An arginine on a β-strand of the target, a fibronectin type-III domain-containing protein, lies close to a tyrosine on a surface rich in basic side chains. The binder modelled against this surface is a nanobody.

Target sequence: MASLFPGVTDPSAPPAPANLQLANSTVNSDGTVTVTIAWDLPEEPDIPVHHYKVFWSWTVSNKSLVPTKKKRRKTTDGLQNFVILERLQPDYDYTVELQAITYWGQTRLKSAKVSLHFTSPHPTNYSK

Starting nanobody: QVQLVESGGGLVQAGGSLRLSCAASGRTFNDEAMGWFRQAPGKEREFVAVVDEIGFQTDYAHSVKGRFTISRDNAKNTVYLQMNSLKPEDTAVYYCAVLEDIDDRDEFDYWGQGTQVTVSS

Computed backbone of the complex, before any changes:
């Protein structure tokens, strides 16, 4: 039904990534967290995705100060449908954003961003 | 702590050339859009050049287009600014910066110490 949009103004831009999800979350022995974020690759893109930009952010609170937002970025190959993010802090609320990047000739095209929110796990009982 | 170090500045005569380098320590450039900015004495910092995370798309301030070339070597975690046909008005401290995206020139996460470029007439 909605697949027919005659006159779409930017048909070469990649579609927004679908089904962004938290696939795995592990507390490491040093207390940091490793997560696997996954999504679906586009089925029939007009132009192959060159790479994905992955952003993740969290807010660090200091009791006496304005909370500080931290942000990191990573890229993945356009054929990859997952990314592993390392050295996350436990017990933090994270926002992950994902965006596909293509190149049409010399033009860089970007999908809309999609978002995922999760709370990283707490390391309980890791010392006996 | 400063993660970016600019180098390659100096004194040069008008019409000359310089190549600036910006090296990262403790973090890779492979995932980051990068830019060069400059600030002359008594003036506000201004945009010079930007390159996307893979080195493919670039953009330049009108005043340097055709004379300056930004490039990157992700294997060395280094971004470069080749400055040709230098003019006295190019005299400034040059800074490299990490940007969220090539289109977000006012939002940068990190800022280098700067390297002085002086162009004599």
């Amino acid at each position: 039904m909605a697949s027919l949009f005659p006159g779409v103004t930017d048909p070469s831009a990649p579609p927004a990534p679908a089904n962004l999800q938290l696939a795995n979350s592990t507390v490491n022995s040093d207390g940091t967290v490793t997560v696997t974020i996954a999504w679906d690759l586009p089925e029939e893109p007009d132009i192959p995705v060159h790479h994905y930009k992955v952003f993740w952010s969290w807010t660090v609170s200091n009791k006496s100060l304005v909370p500080t937002k931290k942000k990191r970025r990573k890229t993945t190959d356009g054929l990859q449908n997952f990314v592993i993010l390392e050295r996350l802090q436990p017990d933090y609320d994270y926002t992950v954003e994902l965006q596909a990047i293509t190149y049409w000739g010399q033009t860089r095209l970007k999908s809309a961003k999609v978002s995922l929110h999760f709370t990283s796990p707490h390391p309980t009982n890791y010392s006996k | 702590q400063v993660q970016l170090v600019e180098s390659g500045g100096g004194l040069v005569q008008a019409g000359g050339s310089l190549r600036l380098s910006c090296a990262a320590s403790g973090r890779t450039f492979n995932d980051e859009a990068m830019g060069w900015f400059r600030q002359a004495p008594g003036k506000e910092r201004e945009f010079v050049a930007v390159v996307d995370e893979i080195g493919f798309q670039t953009d330049y301030a009108h005043s340097v287009k055709g004379r300056f070339t930004i490039s990157r070597d992700n294997a060395k975690n280094t971004v470069y600014l080749q400055m040709n046909s230098l003019k006295p008005e190019d005299t400034a401290v040059y800074y490299c910066a990490v940007l969220e995206d090539i289109d977000d020139r006012d939002e940068f996460d990190y800022w280098g110490q700067g390297t002085q470029v002086t162009v004599s007439s």

The structures are computed rather than measured, as is every judgement of whether a mutation strengthens, weakens or preserves binding. Numbering runs sequentially along each chain, not by an antibody scheme, making the two target residues Arg108 and Tyr103. Each design mutates the best nanobody so far, called the reference, and is compared with it.

## Design 1: Asp31→Leu

Asp31, in CDR1, rests against target Lys74 and hydrogen-bonds to the side chain and backbone of target Thr75. Leucine leaves predicted affinity about as it is, and the reference stands. The new side chain lies against target His51 and Asp77, while binder Asp52 loses its salt bridge and other contacts form. Gains and losses may roughly cancel.

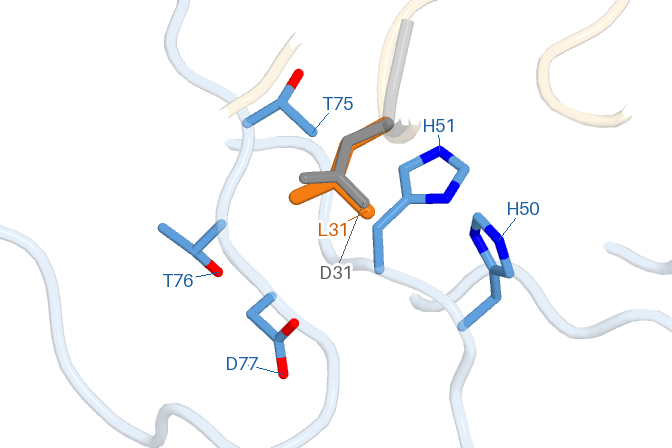
Asp31→Leu near target His51, Thr75 and Asp77, with the old binder laid onto the new pose, the old side chain gray, the new one orange and target residues blue. Here and below, any dashes link polar atoms that lie close in one sampled model; only those that persist from model to model count as bonds in the text.

## Design 2: Asp52→Val

In CDR2, Asp52 hydrogen-bonds to target Tyr103 and forms a salt bridge with target Arg108. With valine here, the binder is expected to fall far short of the reference. No reliable pose emerges, plausibly because a branched hydrocarbon can supply neither polar interaction.

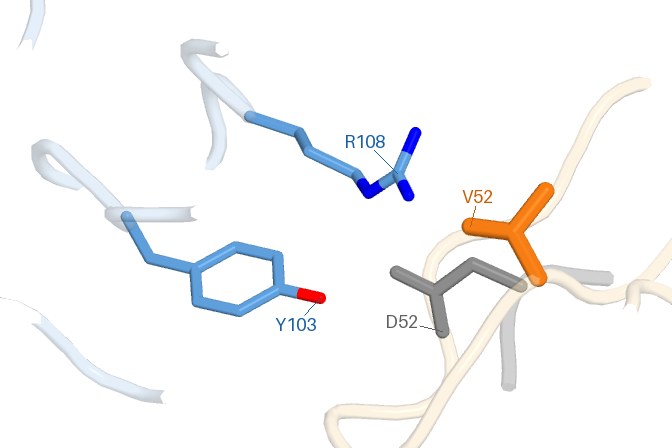
Asp52→Val, laid onto the earlier pose beside target Tyr103 and Arg108.

## Design 3: Phe56→Ile

Phe56, also in CDR2, leans on target Tyr103. For isoleucine the computed verdict is favorable, and this design becomes the reference. Ile56 keeps the tyrosine contact and adds target Gln106, while binder Ile54 gains target His51. A compact aliphatic group may fit this junction of strand and loop better than a ring.

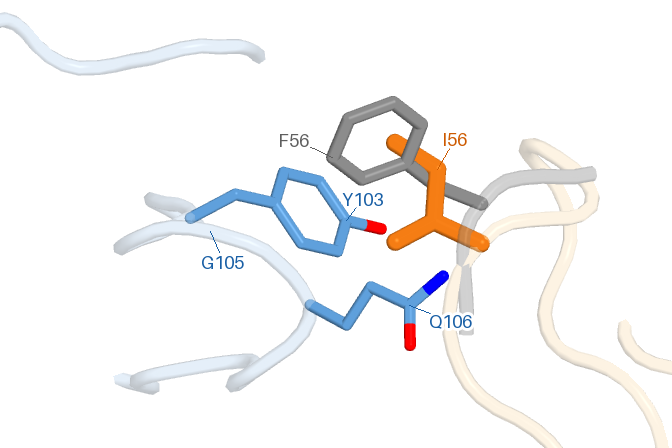
Phe56→Ile with target Tyr103, Gly105 and Gln106.

## Design 4: Gln57→Ala

The next CDR2 residue, Gln57, lies against target Arg108. Shortening it to alanine counts as a gain in predicted binding and is carried forward. Ala57 touches the same arginine, so the contacts do not explain the gain, though a methyl group has less flexibility to lose on binding.

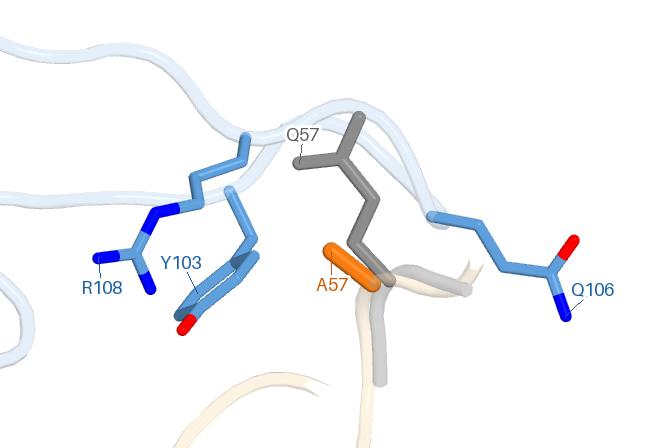
Gln57→Ala with target Tyr103, Gln106 and Arg108.

## Design 5: Asp52→Asn

Asp52 sits against target Tyr103 and Arg108, with a hydrogen bond to one and a salt bridge to the other. On evaluation, asparagine hurts modelled binding severely, and the binder cannot be placed with confidence. Since the amide preserves size and some hydrogen bonding, the negative charge is probably what this position needs.

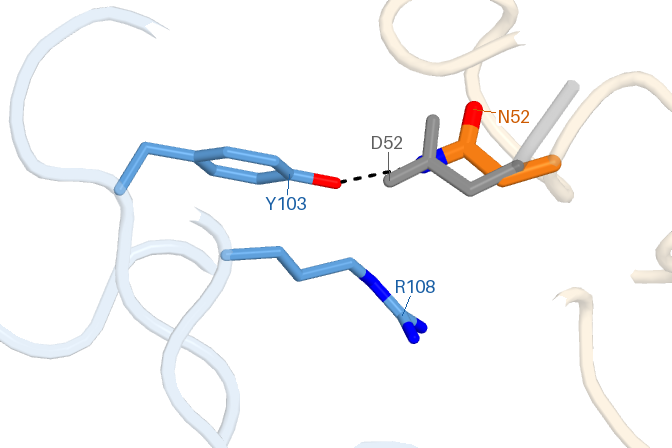
Asp52→Asn with target Tyr103 and Arg108.

## Design 6: Ile54→Met

Ile54 in CDR2 contacts target His50, His51 and Tyr103. Methionine is predicted to make the binder neither tighter nor looser, and is not adopted here. It keeps those partners and reaches target Thr75, suggesting that either hydrophobic side chain covers the rings adequately.

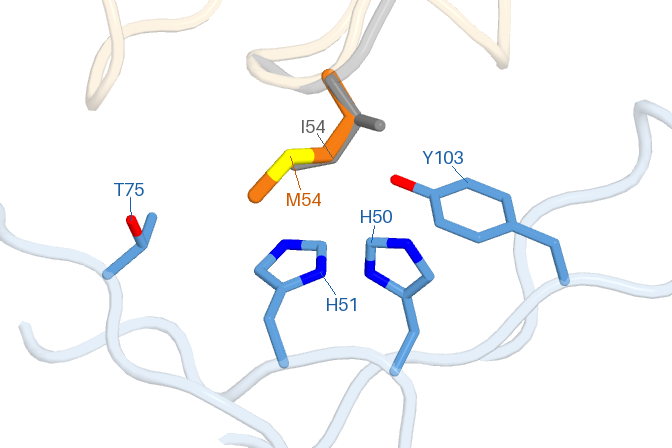
Ile54→Met among target His50, His51, Thr75 and Tyr103.

## Design 7: Ala33→Asp + Asp52→Leu + Asp101→Leu

Ala33 in CDR1 grazes target Lys53, Asp52 links target Tyr103 and Arg108, and Asp101 in CDR3 pairs with target Lys53, Arg108 and Lys110. Together the mutations greatly weaken predicted affinity and leave no dependable pose. Losing Asp52 could suffice, given the earlier substitutions there, but the effects cannot be separated.

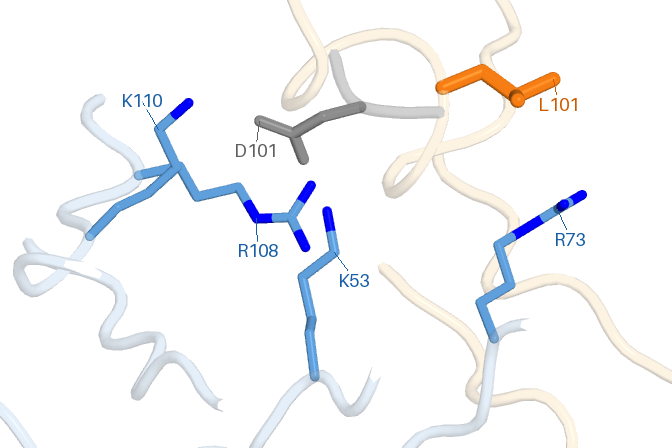
Asp101→Leu with target Lys53, Arg73, Arg108 and Lys110.

## Design 8: Ile56→Gln + Glu100→Gln + Asp109→Asn

Ile56 touches target Tyr103 and Gln106. In CDR3, Glu100 pairs with target Lys71, rests on target Phe55 and bonds through its backbone to target Lys53, while Asp109 pairs with target Arg73. With all three amides included, the binder is expected to underperform the reference badly.

Gln56 loses the Gln106 contact, and Gln100 and Asn109 hydrogen-bond to target Arg73. Neutral hydrogen bonds may be poor substitutes for salt bridges on this basic surface, although reduced packing at position 56 could also contribute.

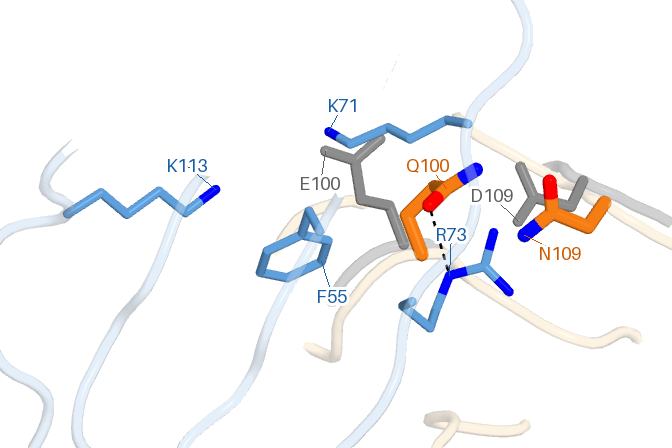
Glu100→Gln + Asp109→Asn with target Phe55, Lys71, Arg73 and Lys113.

## Design 9: Asp101→Gly + Asp103→Ser + Asp109→Thr

These CDR3 aspartates all form salt bridges to the target: Asp101 with Lys53, Arg108 and Lys110, Asp103 with Lys110, and Asp109 with Arg73. The computed verdict is strongly unfavorable. The pose shifts, Gly101 only brushes target Arg73, and Ser103 and Thr109 find no lasting partner. Removing so much negative charge at once probably unseats the loop.

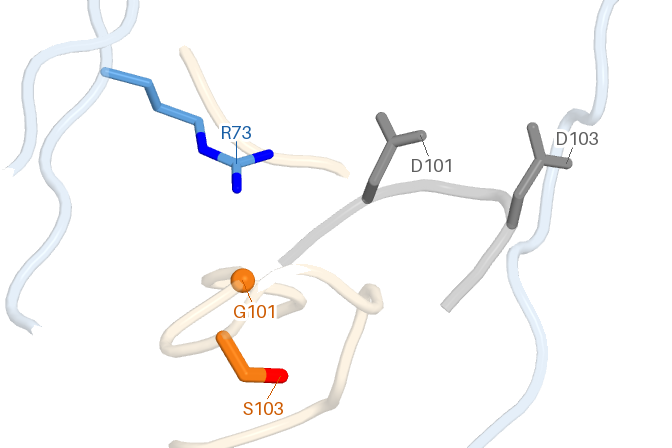
Asp101→Gly + Asp103→Ser with target Arg73, the old binder laid onto the new pose.

## Design 10: Arg27→Met + Ile54→Met + Phe108→Val

Arg27 in CDR1 presses against the like-charged target Arg72, Ile54 covers target His50, His51 and Tyr103, and binder Phe108 in CDR3 has no persistent target contact. The combination rates as a winner for predicted binding and becomes the reference.

Met54 keeps the same partners, while Met27 and Val108 make no stable contact. Relief of charge repulsion is a plausible cause, especially as Ile54→Met alone is neutral, but an indirect effect of Val108 cannot be excluded.

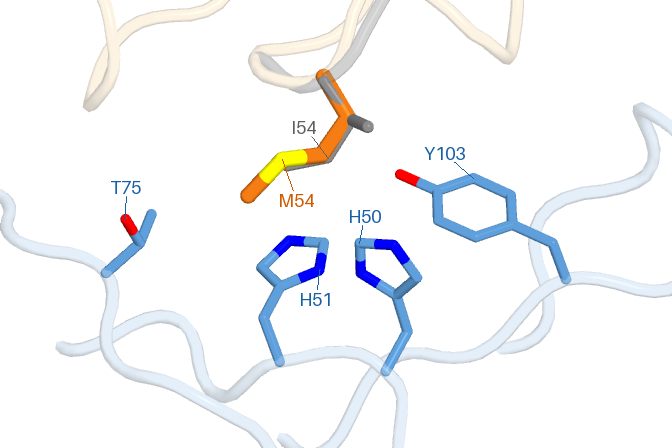
Ile54→Met with target His50, His51, Thr75 and Tyr103.

## Design 11: Ile56→Phe + Leu99→Arg + Glu100→Val

Ile56 meets target Tyr103 and Gln106, and Leu99 in CDR3 skims target Arg73. Glu100 engages target Lys53, Phe55 and Lys71, though it lies near the target's acidic Glu97. Evaluated together, the mutations hurt modelled binding.

Phe56 touches target His50 and Tyr103, Arg99 scarcely reaches target Arg73, and Val100 lies against target Lys71 and Arg73 without a salt bridge. Binder Asp101 also exchanges its bridges to target Lys53 and Arg108 for one to Lys113. Both a less acidic CDR3 and the return of phenylalanine may be costly.

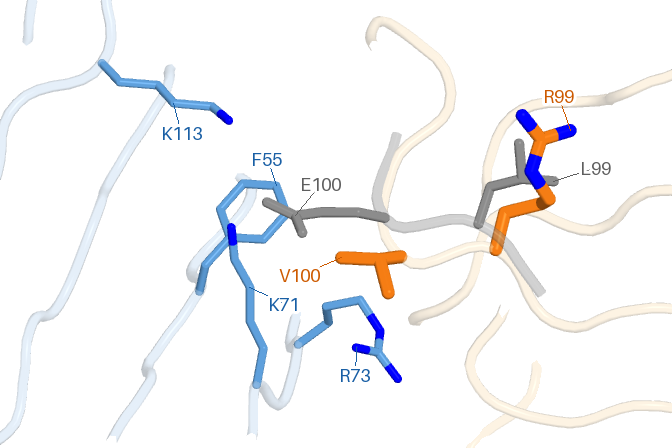
Leu99→Arg + Glu100→Val with target Phe55, Lys71, Arg73 and Lys113.

## Design 12: Leu99→Trp + Glu100→Arg + Asp101→Phe

Leu99 makes marginal contact with target Arg73, whereas Glu100 and Asp101 between them pair with target Lys53, Lys71, Arg108 and Lys110. Replacing all three is predicted to give a far looser binder. In a shifted pose, Trp99 and Arg100 make backbone hydrogen bonds to target Arg73, and Phe101 rests on target Phe55 and Lys71. Added bulk and a reversed charge probably suit this basic patch poorly.

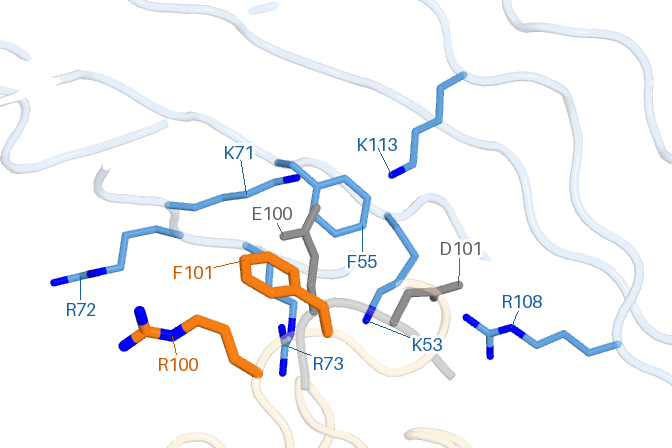
Glu100→Arg + Asp101→Phe with target Lys53, Phe55, Lys71, Arg73 and Arg108.

## Design 13: Glu32→Trp

Glu32 in CDR1 forms a salt bridge with target Arg73. Tryptophan weakens predicted affinity. Its ring lies against that arginine, which now pairs with binder Glu100, while binder Glu107 loses its bridge to target Lys71. Aromatic packing apparently does not make up for the original charge pairing.

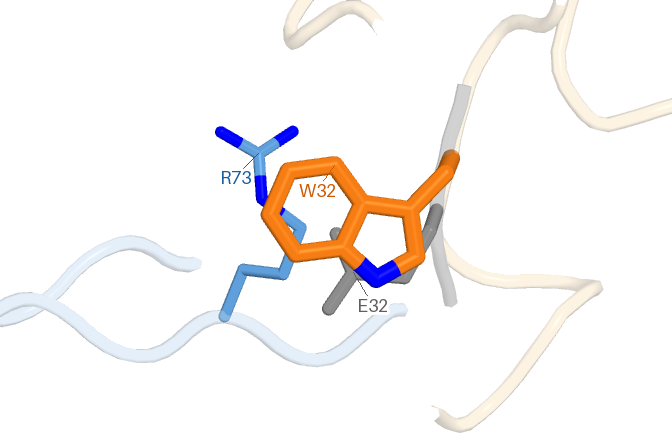
Glu32→Trp beside target Arg73.

## Design 14: Asp31→Met + Asp52→Asn + Asp109→Leu

Asp31 contacts target Lys74 and Thr75, Asp52 holds target Tyr103 and Arg108, and Asp109 bridges target Lys71 and Arg73. As long as it carries these mutations, the binder is expected to trail the reference by a wide margin. No trustworthy pose is obtained. Asp52→Asn has the same effect alone, so little can be inferred about the other two.

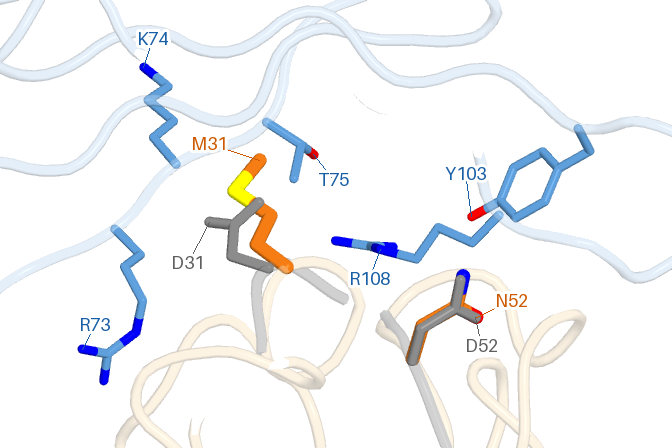
Asp31→Met + Asp52→Asn, laid onto the earlier pose with target Arg73, Lys74, Thr75, Tyr103 and Arg108.

## Design 15: Glu53→Thr

Glu53 in CDR2 hydrogen-bonds to target His51 and forms salt bridges with target Lys53 and Arg108. For threonine, the computed verdict is unfavorable. It makes only glancing contact with target His51 and Thr75, and binder Asp103 picks up a bridge to target Arg108. The position seems to need glutamate's reach, its charge, or both.

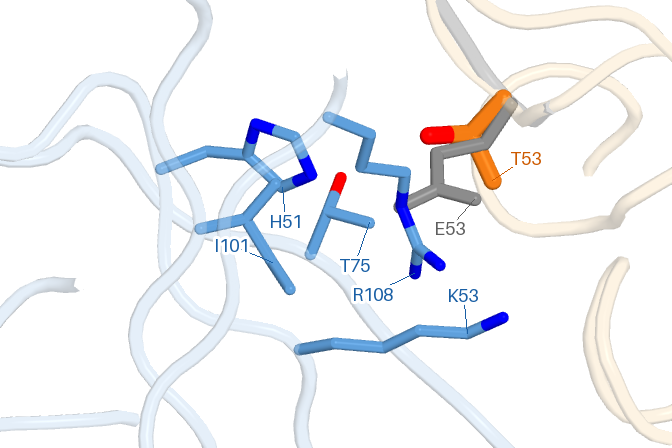
Glu53→Thr with target His51, Lys53, Thr75 and Arg108.

## Design 16: Asp31→Tyr

Asp31 still touches target Lys74 and hydrogen-bonds to target Thr75. Tyrosine can be called neutral for predicted binding and is not retained. It spreads across target Arg73, Lys74 and Thr75, and, as with leucine, new packing may offset the lost hydrogen bonds.

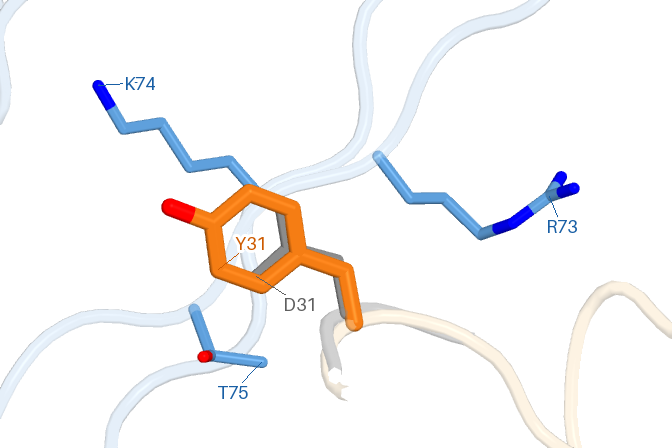
Asp31→Tyr with target Arg73, Lys74 and Thr75.

## Design 17: Asp101→Gln

Asp101 shares its charge among target Lys53, Arg108 and Lys110. On evaluation, glutamine neither helps nor hurts modelled binding, so the reference is unchanged. Gln101 rests on target Phe55 and hydrogen-bonds to target Gln99 and Arg108, while binder Glu100 gains a bridge to target Lys113. This charge therefore appears dispensable when a polar replacement and the neighboring acids remain.

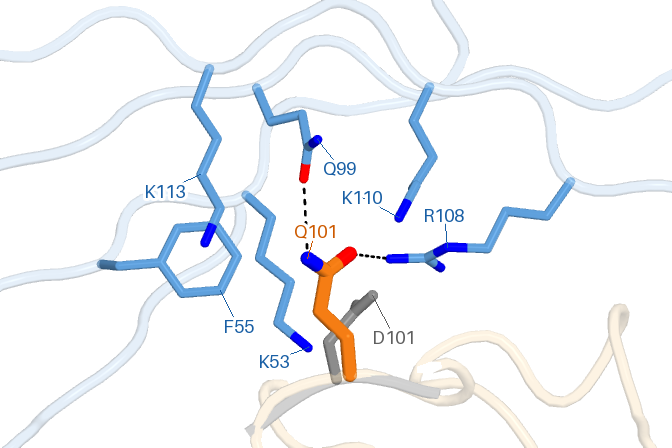
Asp101→Gln with target Lys53, Phe55, Gln99, Arg108, Lys110 and Lys113.

## The final design and the preferences of the site

The best nanobody is design 10, which carries Arg27→Met + Ile54→Met + Phe56→Ile + Gln57→Ala + Phe108→Val relative to the start. It is predicted to bind far better than the starting nanobody, and its interface is modelled with confidence.

Final sequence: QVQLVESGGGLVQAGGSLRLSCAASGMTFNDEAMGWFRQAPGKEREFVAVVDEMGIATDYAHSVKGRFTISRDNAKNTVYLQMNSLKPEDTAVYYCAVLEDIDDRDEVDYWGQGTQVTVSS

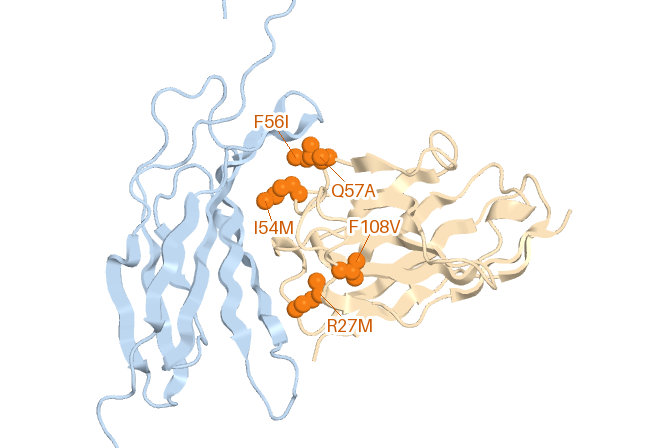
The whole final complex, with the target pale blue, the binder pale orange and side chains that differ from the start as orange spheres.

The predictions favor an acidic binder anchored by CDR2 on target Tyr103 and Arg108. The clearest requirement is aspartate at binder position 52, where even asparagine fails. Glutamate is preferred at position 53, facing target Lys53 and Arg108, and at position 32, facing target Arg73. Around the anchor, nonpolar side chains do well: isoleucine or methionine at 54, isoleucine over phenylalanine at 56, and alanine over glutamine at 57.

In CDR3, binder Glu100, Asp101, Asp103, Glu107 and Asp109 meet the target's lysines and arginines and appear to act collectively. Position 101 accepts glutamine, much as position 31 in CDR1 accepts leucine or tyrosine, so a polar contact is not necessarily an essential one. The predictions argue against replacing Asp52, removing several CDR3 acids together, or trading them for a mixture of basic and hydrophobic residues. More tentatively, they favor keeping positive charge at binder position 27 away from target Arg72.